The target is a DNA-binding protein from Enterobacterales.

Target sequence: MNIKERMTRKEAAAYIGVSPATMATWACTGLVTIPYYRAGAKKVIYMKSDLDAYIDSTRTLQAPPRNMKKKVN

Starting antibody Fv: VH: QVQLVQSGAEVKKPGASVKVSCKASGYTDAEYYIEWVRQAPRQGLEWMGEILYLDGSPRLNQKFKDRVTMTRDTSTSTVYMELSSLRSEDTAVYYCARRDPEDDEDYWGQGTLVTVSS VL: DIVMTQTPLSLSVTPGQPASISCRSSQSLDNFFGYILLYWYLHKPGQPPQLLIYEVSNRASGVPDRFSGSGSGTDFTLKISRVEAEDVGVYYCMQESFLHDTFGGGTKVEIK

In silico complex, binder last:
């Protein structure tokens, strides 16, 4: 099954691994800013590309151990 | 489970105001809309407006524009609809409802009968 | 305001027979994203209204599959494939727009 290009808030929340309530709070407060379109007074639509950008923003590269022989305490 | 409980029936005279309450329980988020819908005797459903619980922002039917006020009290999880300058044609059952367009469920209060008579 | 016109105003149906209710909007409900915000409600005697169909054709939770919705543009239809006694009540279409939500005038369904 193809991942949808256009997602409702419920679908978008599932895609990025948060609750729909979390996404609604983010949209209202601006704590996390993911672009969306309004398709009605309450209906919003997220684009997969913007959700992927959010996911990419959380990507963290762990630095290699500094001294290859890092002493375990 | 979300549950909406409305205040009791009211009898008012023309020119008075009525304030109907709608208390939500079973829901912990502040991000929801409460809509108000009424039905006069022998008539259909009529949308009056809605309020976003989080910030109190209303979206009101222009028919009622200067007569309706929607507010909320965050400490009690309660939304209010106040209709002023009552007329006999405002006699109706007033419902509050929560419907998220992304949910396949809706929740309605039990209804509040408001009777406006001389 | 978008005016929603329902026909017929009433239906008297033999149990087990199909029913069809029409809803017409005064302007197209289509949008760029293809989400048509057209809803059907049932208002049974002595109960609050209940959602049957959201976004034209999606059944709400717990709604039997004998209910189906269809349509686009200005013309929408609710069908009940086999009417049962519990289906008695008044059916309303409703549209959501940026400014106002509006209900249709209602279609009363009775058992004959």
């Amino acid at each position: 099954m193809n991942i949808k290009e256009r997602m409702t808030r419920k679908e978008a929340a599932a895609y990025i691994g948060v609750s729909p309530a979390t996404m609604a709070t983010w949209a209202c407060t601006g704590l996390v800013t993911i672009p969306y379109y309004r398709a009605g007074a309450k209906k919003v639509i997220y684009m997969k590309s913007d959700l992927d950008a959010y996911i990419d923003s959380t990507r963290t590269l762990q630095a290699p151990p500094r001294n290859m022989k890092k002493k375990v305490n | 489970q979300v549950q909406l409980v409305q205040s009791g029936a009211e009898v008012k005279k023309p020119g008075a105001s009525v304030k109907v309450s709608c208390k939500a329980s079973g829901y912990t988020d502040a991000e929801y809309y409460i809509e108000w819908v009424r039905q006069a005797p022998r008539q259909g459903l009529e949308w009056m407006g809605e309020i976003l619980y989080l910030d109190g922002s209303p979206r009101l039917n222009q028919k009622f524009k200067d007569r309706v006020t929607m507010t909320r009290d965050t400490s009690t999880s309660t939304v209010y609809m106040e209709l002023s300058s009552l007329r006999s044609e405002d006699t109706a059952v007033y419902y509050c409802a929560r419907r998220d367009p992304e949910d396949d469920e809706d929740y309605w209060g039990q209804g509040t009968l408001v009777t406006v008579s001389s | 305001d978008i005016v929603m016109t329902q026909t017929p105003l009433s239906l008297s149906v033999t149990p087990g027979q199909p029913a069809s209710i029409s809803c017409r909007s005064s302007q197209s409900l289509d949008n760029f994203f293809g989400y048509i915000l057209l809803y059907w409600y049932l208002h049974k005697p002595g109960q609050p209204p209940q959602l049957l169909i959201y976004e034209v054709s999606n059944r709400a939770s717990g709604v039997p599959d004998r209910f189906s919705g269809s349509g686009s543009g200005t013309d929408f239809t609710l069908k009940i494939s086999r009417v049962e006694a519990e289906d008695v009540g008044v059916y309303y279409c409703m549209q959501e727009s940026f400014l106002h939500d509006t209900f249709g005038g209602g279609t009363k369904v009775e058992i004959k």

All structures and binding outcomes here are computed predictions, and none has been measured experimentally.

Trial 1 combines heavy-chain Y33L with light-chain Y35S and E96D, numbering each chain sequentially. In silico, affinity declines relative to the starting design, which remains the reference, the best design so far. Two aromatic rings go and an acid shortens, but neither design docks convincingly, so no contact explains the loss.

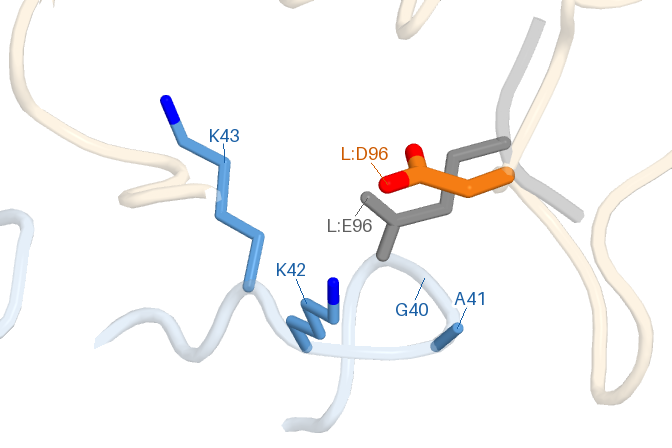
Light-chain E96D near target G40, A41, K42 and K43, with the old side chain gray, the new one orange and target residues blue. These views use one predicted model apiece and draw its polar contacts as dashes; only those that persist from model to model count as bonds in the text.

Trial 2 makes light-chain L37F alone, and the predicted interaction roughly matches that of the reference. This CDR-L1 position stays hydrophobic and gains a ring, but the binding mode remains unresolved and the edit is set aside.

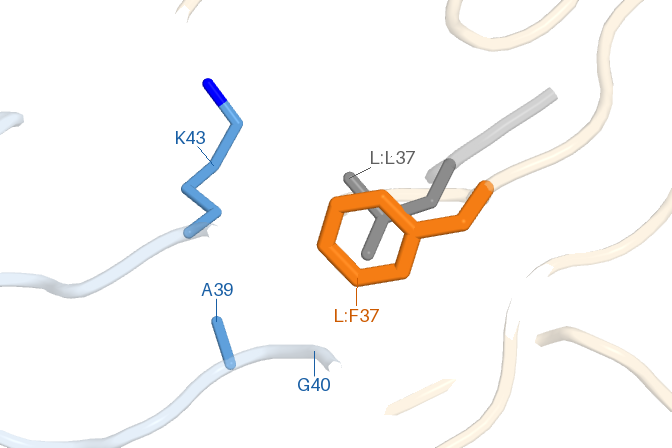
Light-chain L37F beside target A39, G40 and K43.

In trial 3, the heavy-chain E105D variant keeps about the same predicted affinity. Shortening this CDR-H3 acid preserves its charge and leaves the placement on the target uncertain. The reference stands.

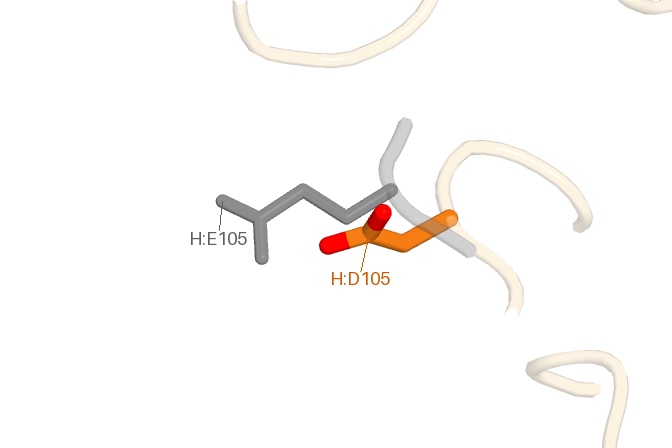
Heavy-chain E105D, with no target residue near enough to draw.

Trial 4 tries heavy-chain R99T, and computed affinity is on par with the reference. The CDR-H3 threonine hydrogen-bonds to target K42, where the starting design offers no reliable contacts to compare. A hydroxyl is a reasonable neighbor for lysine, but it brings no clear gain and is not kept.

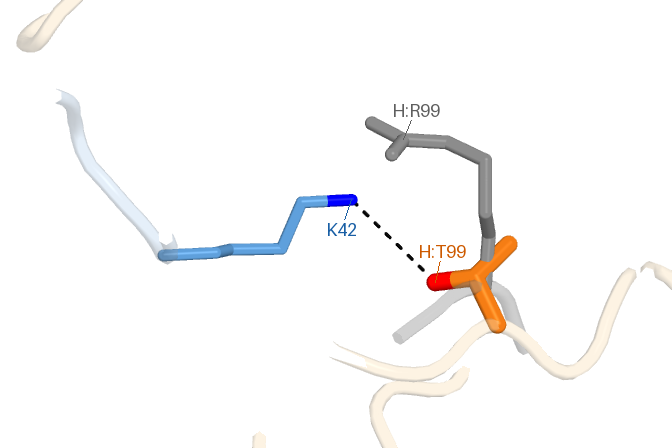
Heavy-chain R99T beside target K42.

Trial 5 joins heavy-chain E31N and D104Y to light-chain L37F. Carrying these, the binder forms a far stronger predicted interaction than the reference. An uncertain placement gives way to a defined one: heavy-chain N31 in CDR-H1 rests on helical target A24, heavy-chain Y104 in CDR-H3 grazes target K43, and light-chain F37 lies against target loop residues A39, G40 and K43. Since L37F alone changes little, the heavy-chain edits seem necessary, singly or together, perhaps because neutral side chains cost less to bury than acids. This variant becomes the reference.

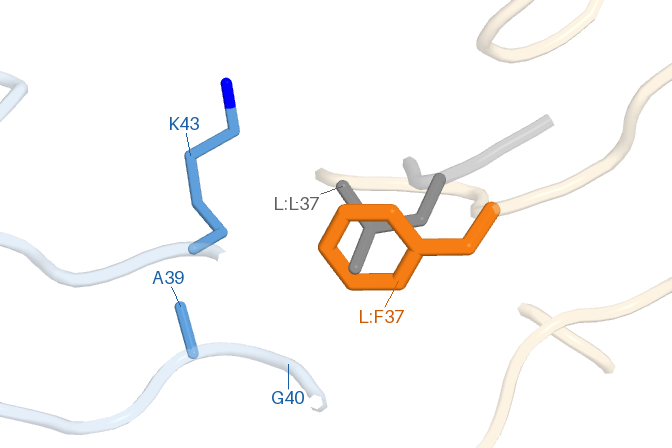
Light-chain L37F with target A39, G40 and K43.

In trial 6, the variant with heavy-chain E102Q and light-chain E55L, S97Y and F98Q loses a great deal of predicted affinity. In the reference, heavy-chain E102 in CDR-H3 meets target R9 and K10 and hydrogen-bonds to the K10 backbone, while light-chain E55 in CDR-L2 forms a salt bridge with target K43. In CDR-L3, light-chain S97 brushes target A41, and light-chain F98 covers target R38 and G40. The variant no longer docks reliably and is dropped. Removing acids that face basic residues is a plausible cause, though no edit is isolated.

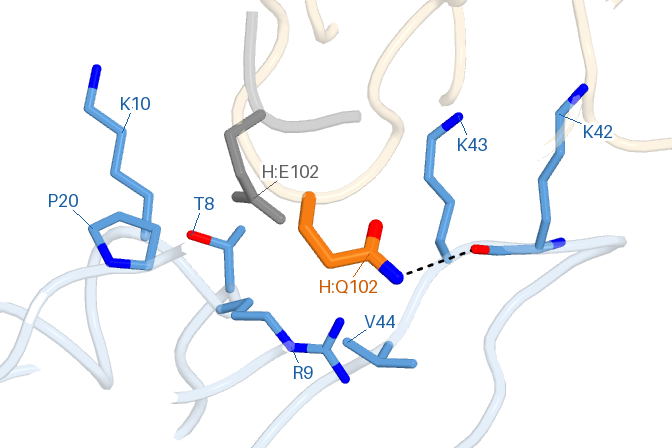
Heavy-chain E102Q among target residues including R9, K10, P20 and K43.

Trial 7 makes heavy-chain Y33I, L54F and Y104W with light-chain Y35L. Modelled affinity falls far below the reference. Beforehand, heavy-chain Y33 in CDR-H1 lies against target K42, heavy-chain L54 in CDR-H2 against target A24 and C28, and light-chain Y35 in CDR-L1 against target A39, K43 and I45, while heavy-chain Y104 only skims K43. Afterwards no dependable complex remains. Reshaping so much surface may spoil the fit, but the blame cannot be apportioned, and nothing is kept.

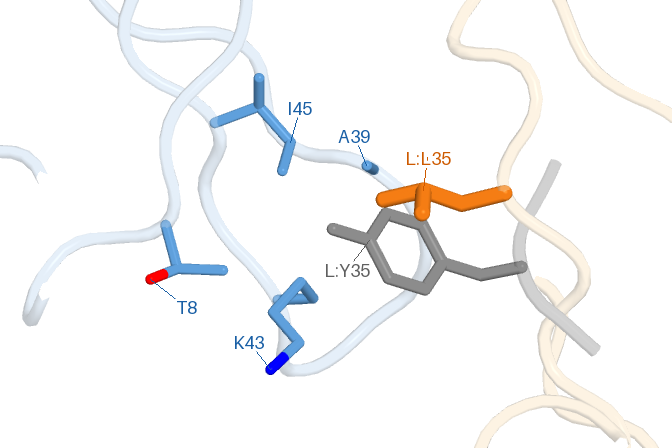
Light-chain Y35L near target T8, A39, K43 and I45.

Trial 8 introduces light-chain F37H, and the predicted interaction is weaker than that of the reference. Histidine still meets target G40 and K43, and now hydrogen-bonds to the A39 backbone. Its neighbors shift, however: light-chain N31 loses its own bond to that backbone, light-chain Y35 leaves A39, and light-chain F33 loses a backbone hydrogen bond to target R6. New contacts from light-chain F32 to target R6 and light-chain Y35 to target T8 apparently fail to compensate. The less polar phenylalanine seems to seat CDR-L1 better, and it stays.

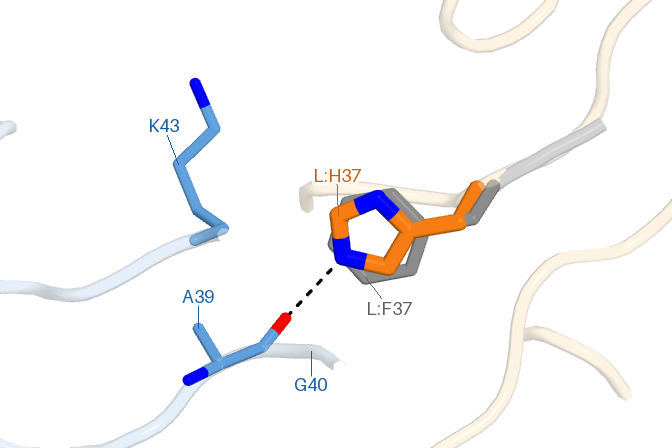
Light-chain F37H beside target A39, G40 and K43.

In trial 9, the heavy-chain L52Y variant gains predicted affinity. The CDR-H2 leucine makes no consistent contact, whereas tyrosine just reaches A24 and C28 on a target helix. The longer side chain may help cover this small nonpolar patch, although such light contact is only a partial explanation. The edit enters the reference.

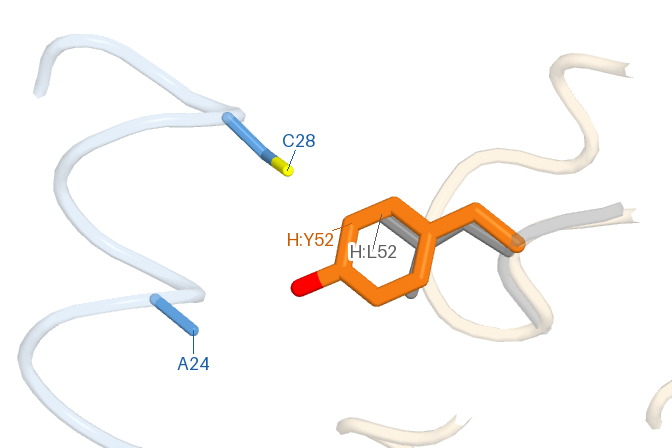
Heavy-chain L52Y near target A24 and C28.

Trial 10 combines heavy-chain D55N and D100S with light-chain F32E and F98M. In silico, affinity improves over the reference. Heavy-chain N55 in CDR-H2 sits on target C28 as the aspartate does, but without a charge. At light-chain 98, flexible methionine keeps the contact with target G40 and trades R38 for A41. Heavy-chain 100 in CDR-H3 and light-chain 32 in CDR-L1 make no persistent contact before or after. A neutral partner for C28 or a better fit to the loop could help, but no edit can claim the gain. All four carry forward.

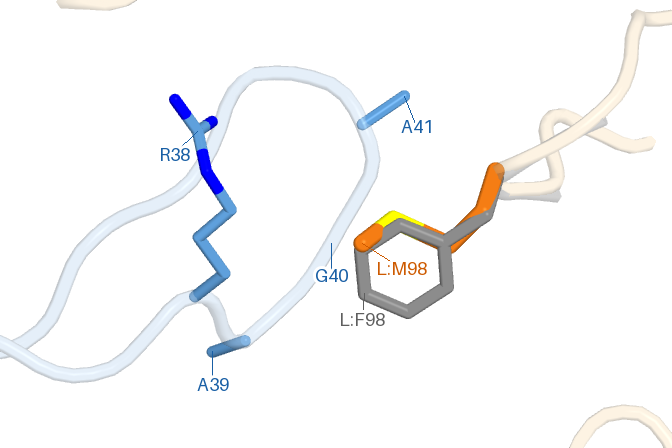
Light-chain F98M alongside target R38, A39, G40 and A41.

Trial 11 tests light-chain Y35L alone, and the modelled interaction about matches that of the reference. Tyrosine spans target A39, K43 and I45, while leucine merely grazes A39. Other residues appear to compensate: light-chain F33 reaches I45, heavy-chain P101 settles against target K42, and heavy-chain Y104 hydrogen-bonds to K43. This edit by itself is therefore unlikely to explain trial 7. The reference keeps tyrosine.

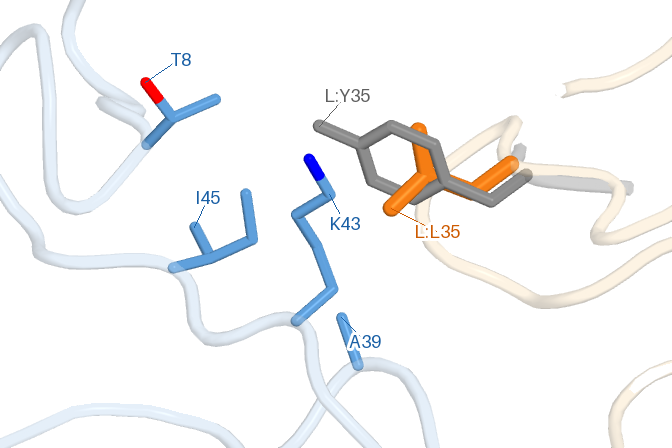
Light-chain Y35L with target T8, A39, K43 and I45.

In trial 12, the variant with heavy-chain Y33A and N55D and light-chain E55D loses predicted affinity sharply. The original residues engage target K42, C28 and K43 respectively, and the variant has no trustworthy placement. Earlier references dock with heavy-chain D55, so suspicion falls more on the lost bulk beside K42 or on an acid too short to bridge to K43. The reference is unchanged.

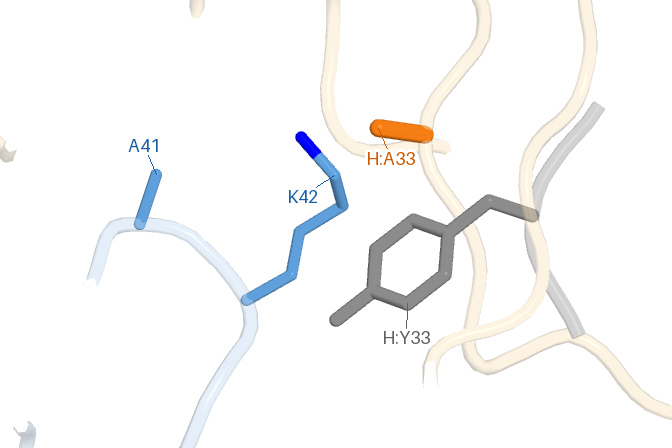
Heavy-chain Y33A beside target A41 and K42.

Trial 13 makes heavy-chain Y52F and P101L with light-chain Y35F and E96R. Computed affinity drops far below the reference, and the docking becomes uncertain. In the reference, heavy-chain Y52 lightly touches target A24 and C28, heavy-chain P101 in CDR-H3 brushes target K42, and light-chain Y35 covers target A39, K43 and I45. Light-chain E96 in CDR-L3 rests on target A41 and forms a salt bridge with K42. Reversing that charge beside a lysine is the likeliest culprit, though losing proline could also loosen CDR-H3. None of these edits is kept.

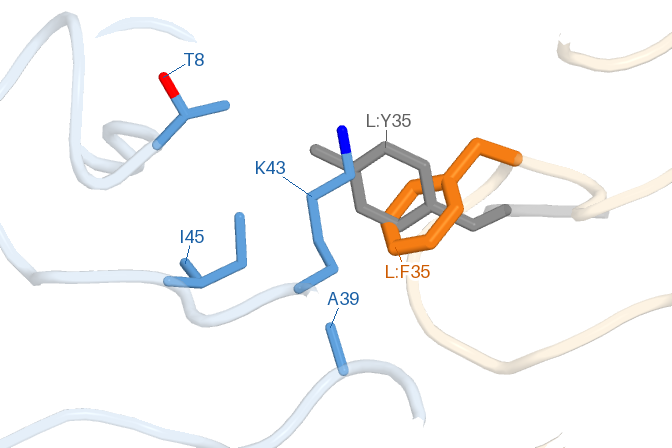
Light-chain Y35F, with the variant overlaid on the earlier design's pose, near target T8, A39, K43 and I45.

Trial 14 brings heavy-chain E35Q and N55I together with light-chain S97Y, and the predicted interaction is far weaker than that of the reference. Heavy-chain I55 still meets target C28 and light-chain Y97 still skims target A41, but glutamine at heavy-chain 35 in CDR-H1 gives up a salt bridge to target K42. Heavy-chain N31 also leaves target A24, and heavy-chain R59 and light-chain E96 leave A41. New contacts with target R6, K42 and K43 do not rescue it. The lost salt bridge is the most direct explanation, although it is not tested alone. The reference stands.

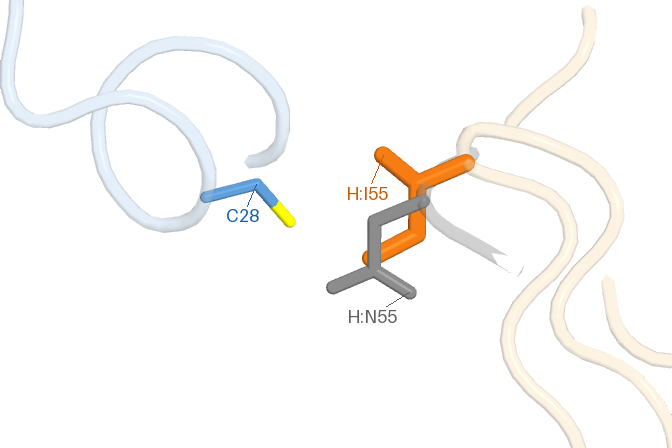
Heavy-chain N55I beside target C28.

In trial 15, the variant with heavy-chain Y33N and R99I and light-chain F33L loses predicted affinity. Heavy-chain N33 preserves contact with target K42, while heavy-chain I99 loses the arginine's glancing contact with it. In CDR-L1, light-chain L33 keeps target A39 and gains a backbone hydrogen bond to target R6, but loses target Y37. Reduced aromatic surface may account for the decline, and the edits are discarded.

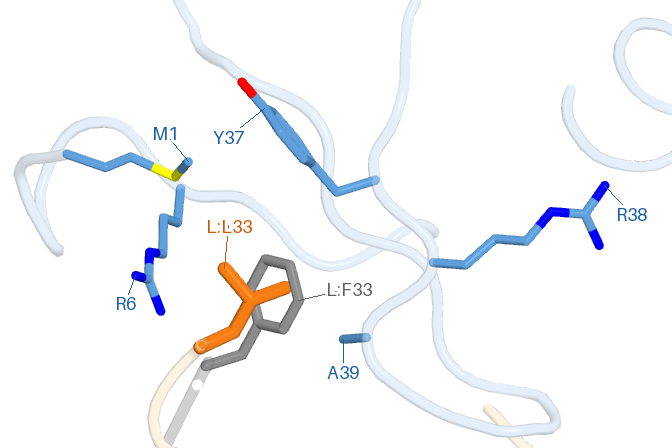
Light-chain F33L near target M1, R6, Y37, R38 and A39.

The best design overall comes from trial 10, carrying heavy-chain E31N, L52Y, D55N, D100S and D104Y and light-chain F32E, L37F and F98M. It is predicted to bind far better than the start, with moderate confidence in the interface.

Final sequence: VH: QVQLVQSGAEVKKPGASVKVSCKASGYTDANYYIEWVRQAPRQGLEWMGEIYYLNGSPRLNQKFKDRVTMTRDTSTSTVYMELSSLRSEDTAVYYCARRSPEDYEDYWGQGTLVTVSS VL: DIVMTQTPLSLSVTPGQPASISCRSSQSLDNEFGYIFLYWYLHKPGQPPQLLIYEVSNRASGVPDRFSGSGSGTDFTLKISRVEAEDVGVYYCMQESMLHDTFGGGTKVEIK

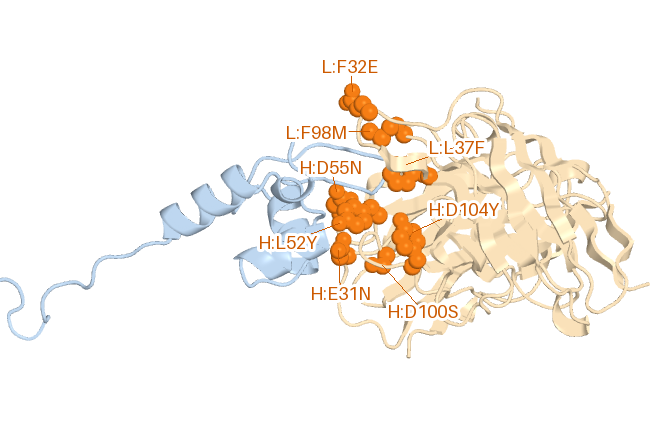
The final complex, with the target pale blue, the binder pale orange and side chains that differ from the start as orange spheres.

The predictions favor a binder that surrounds the target's loop lysines with acids: heavy-chain E35 and E50 and light-chain E96 around K42, and light-chain E55 at K43. The target's small A39, G40 and A41 suit hydrophobic cover from light-chain F33, Y35, F37 and M98, with light-chain N31 bonding to the A39 backbone. Light-chain 35 tolerates leucine, whereas light-chain 37 prefers phenylalanine to histidine. Along the target helix, A24 and C28 suit neutral partners in heavy-chain N31, Y52, L54 and N55, while heavy-chain E102 meets target R9, K10 and P20. The predictions argue against neutralizing, shortening or reversing the lysine-facing acids, and against removing the aromatic at position 33 of either chain, although both warnings rest on combined edits.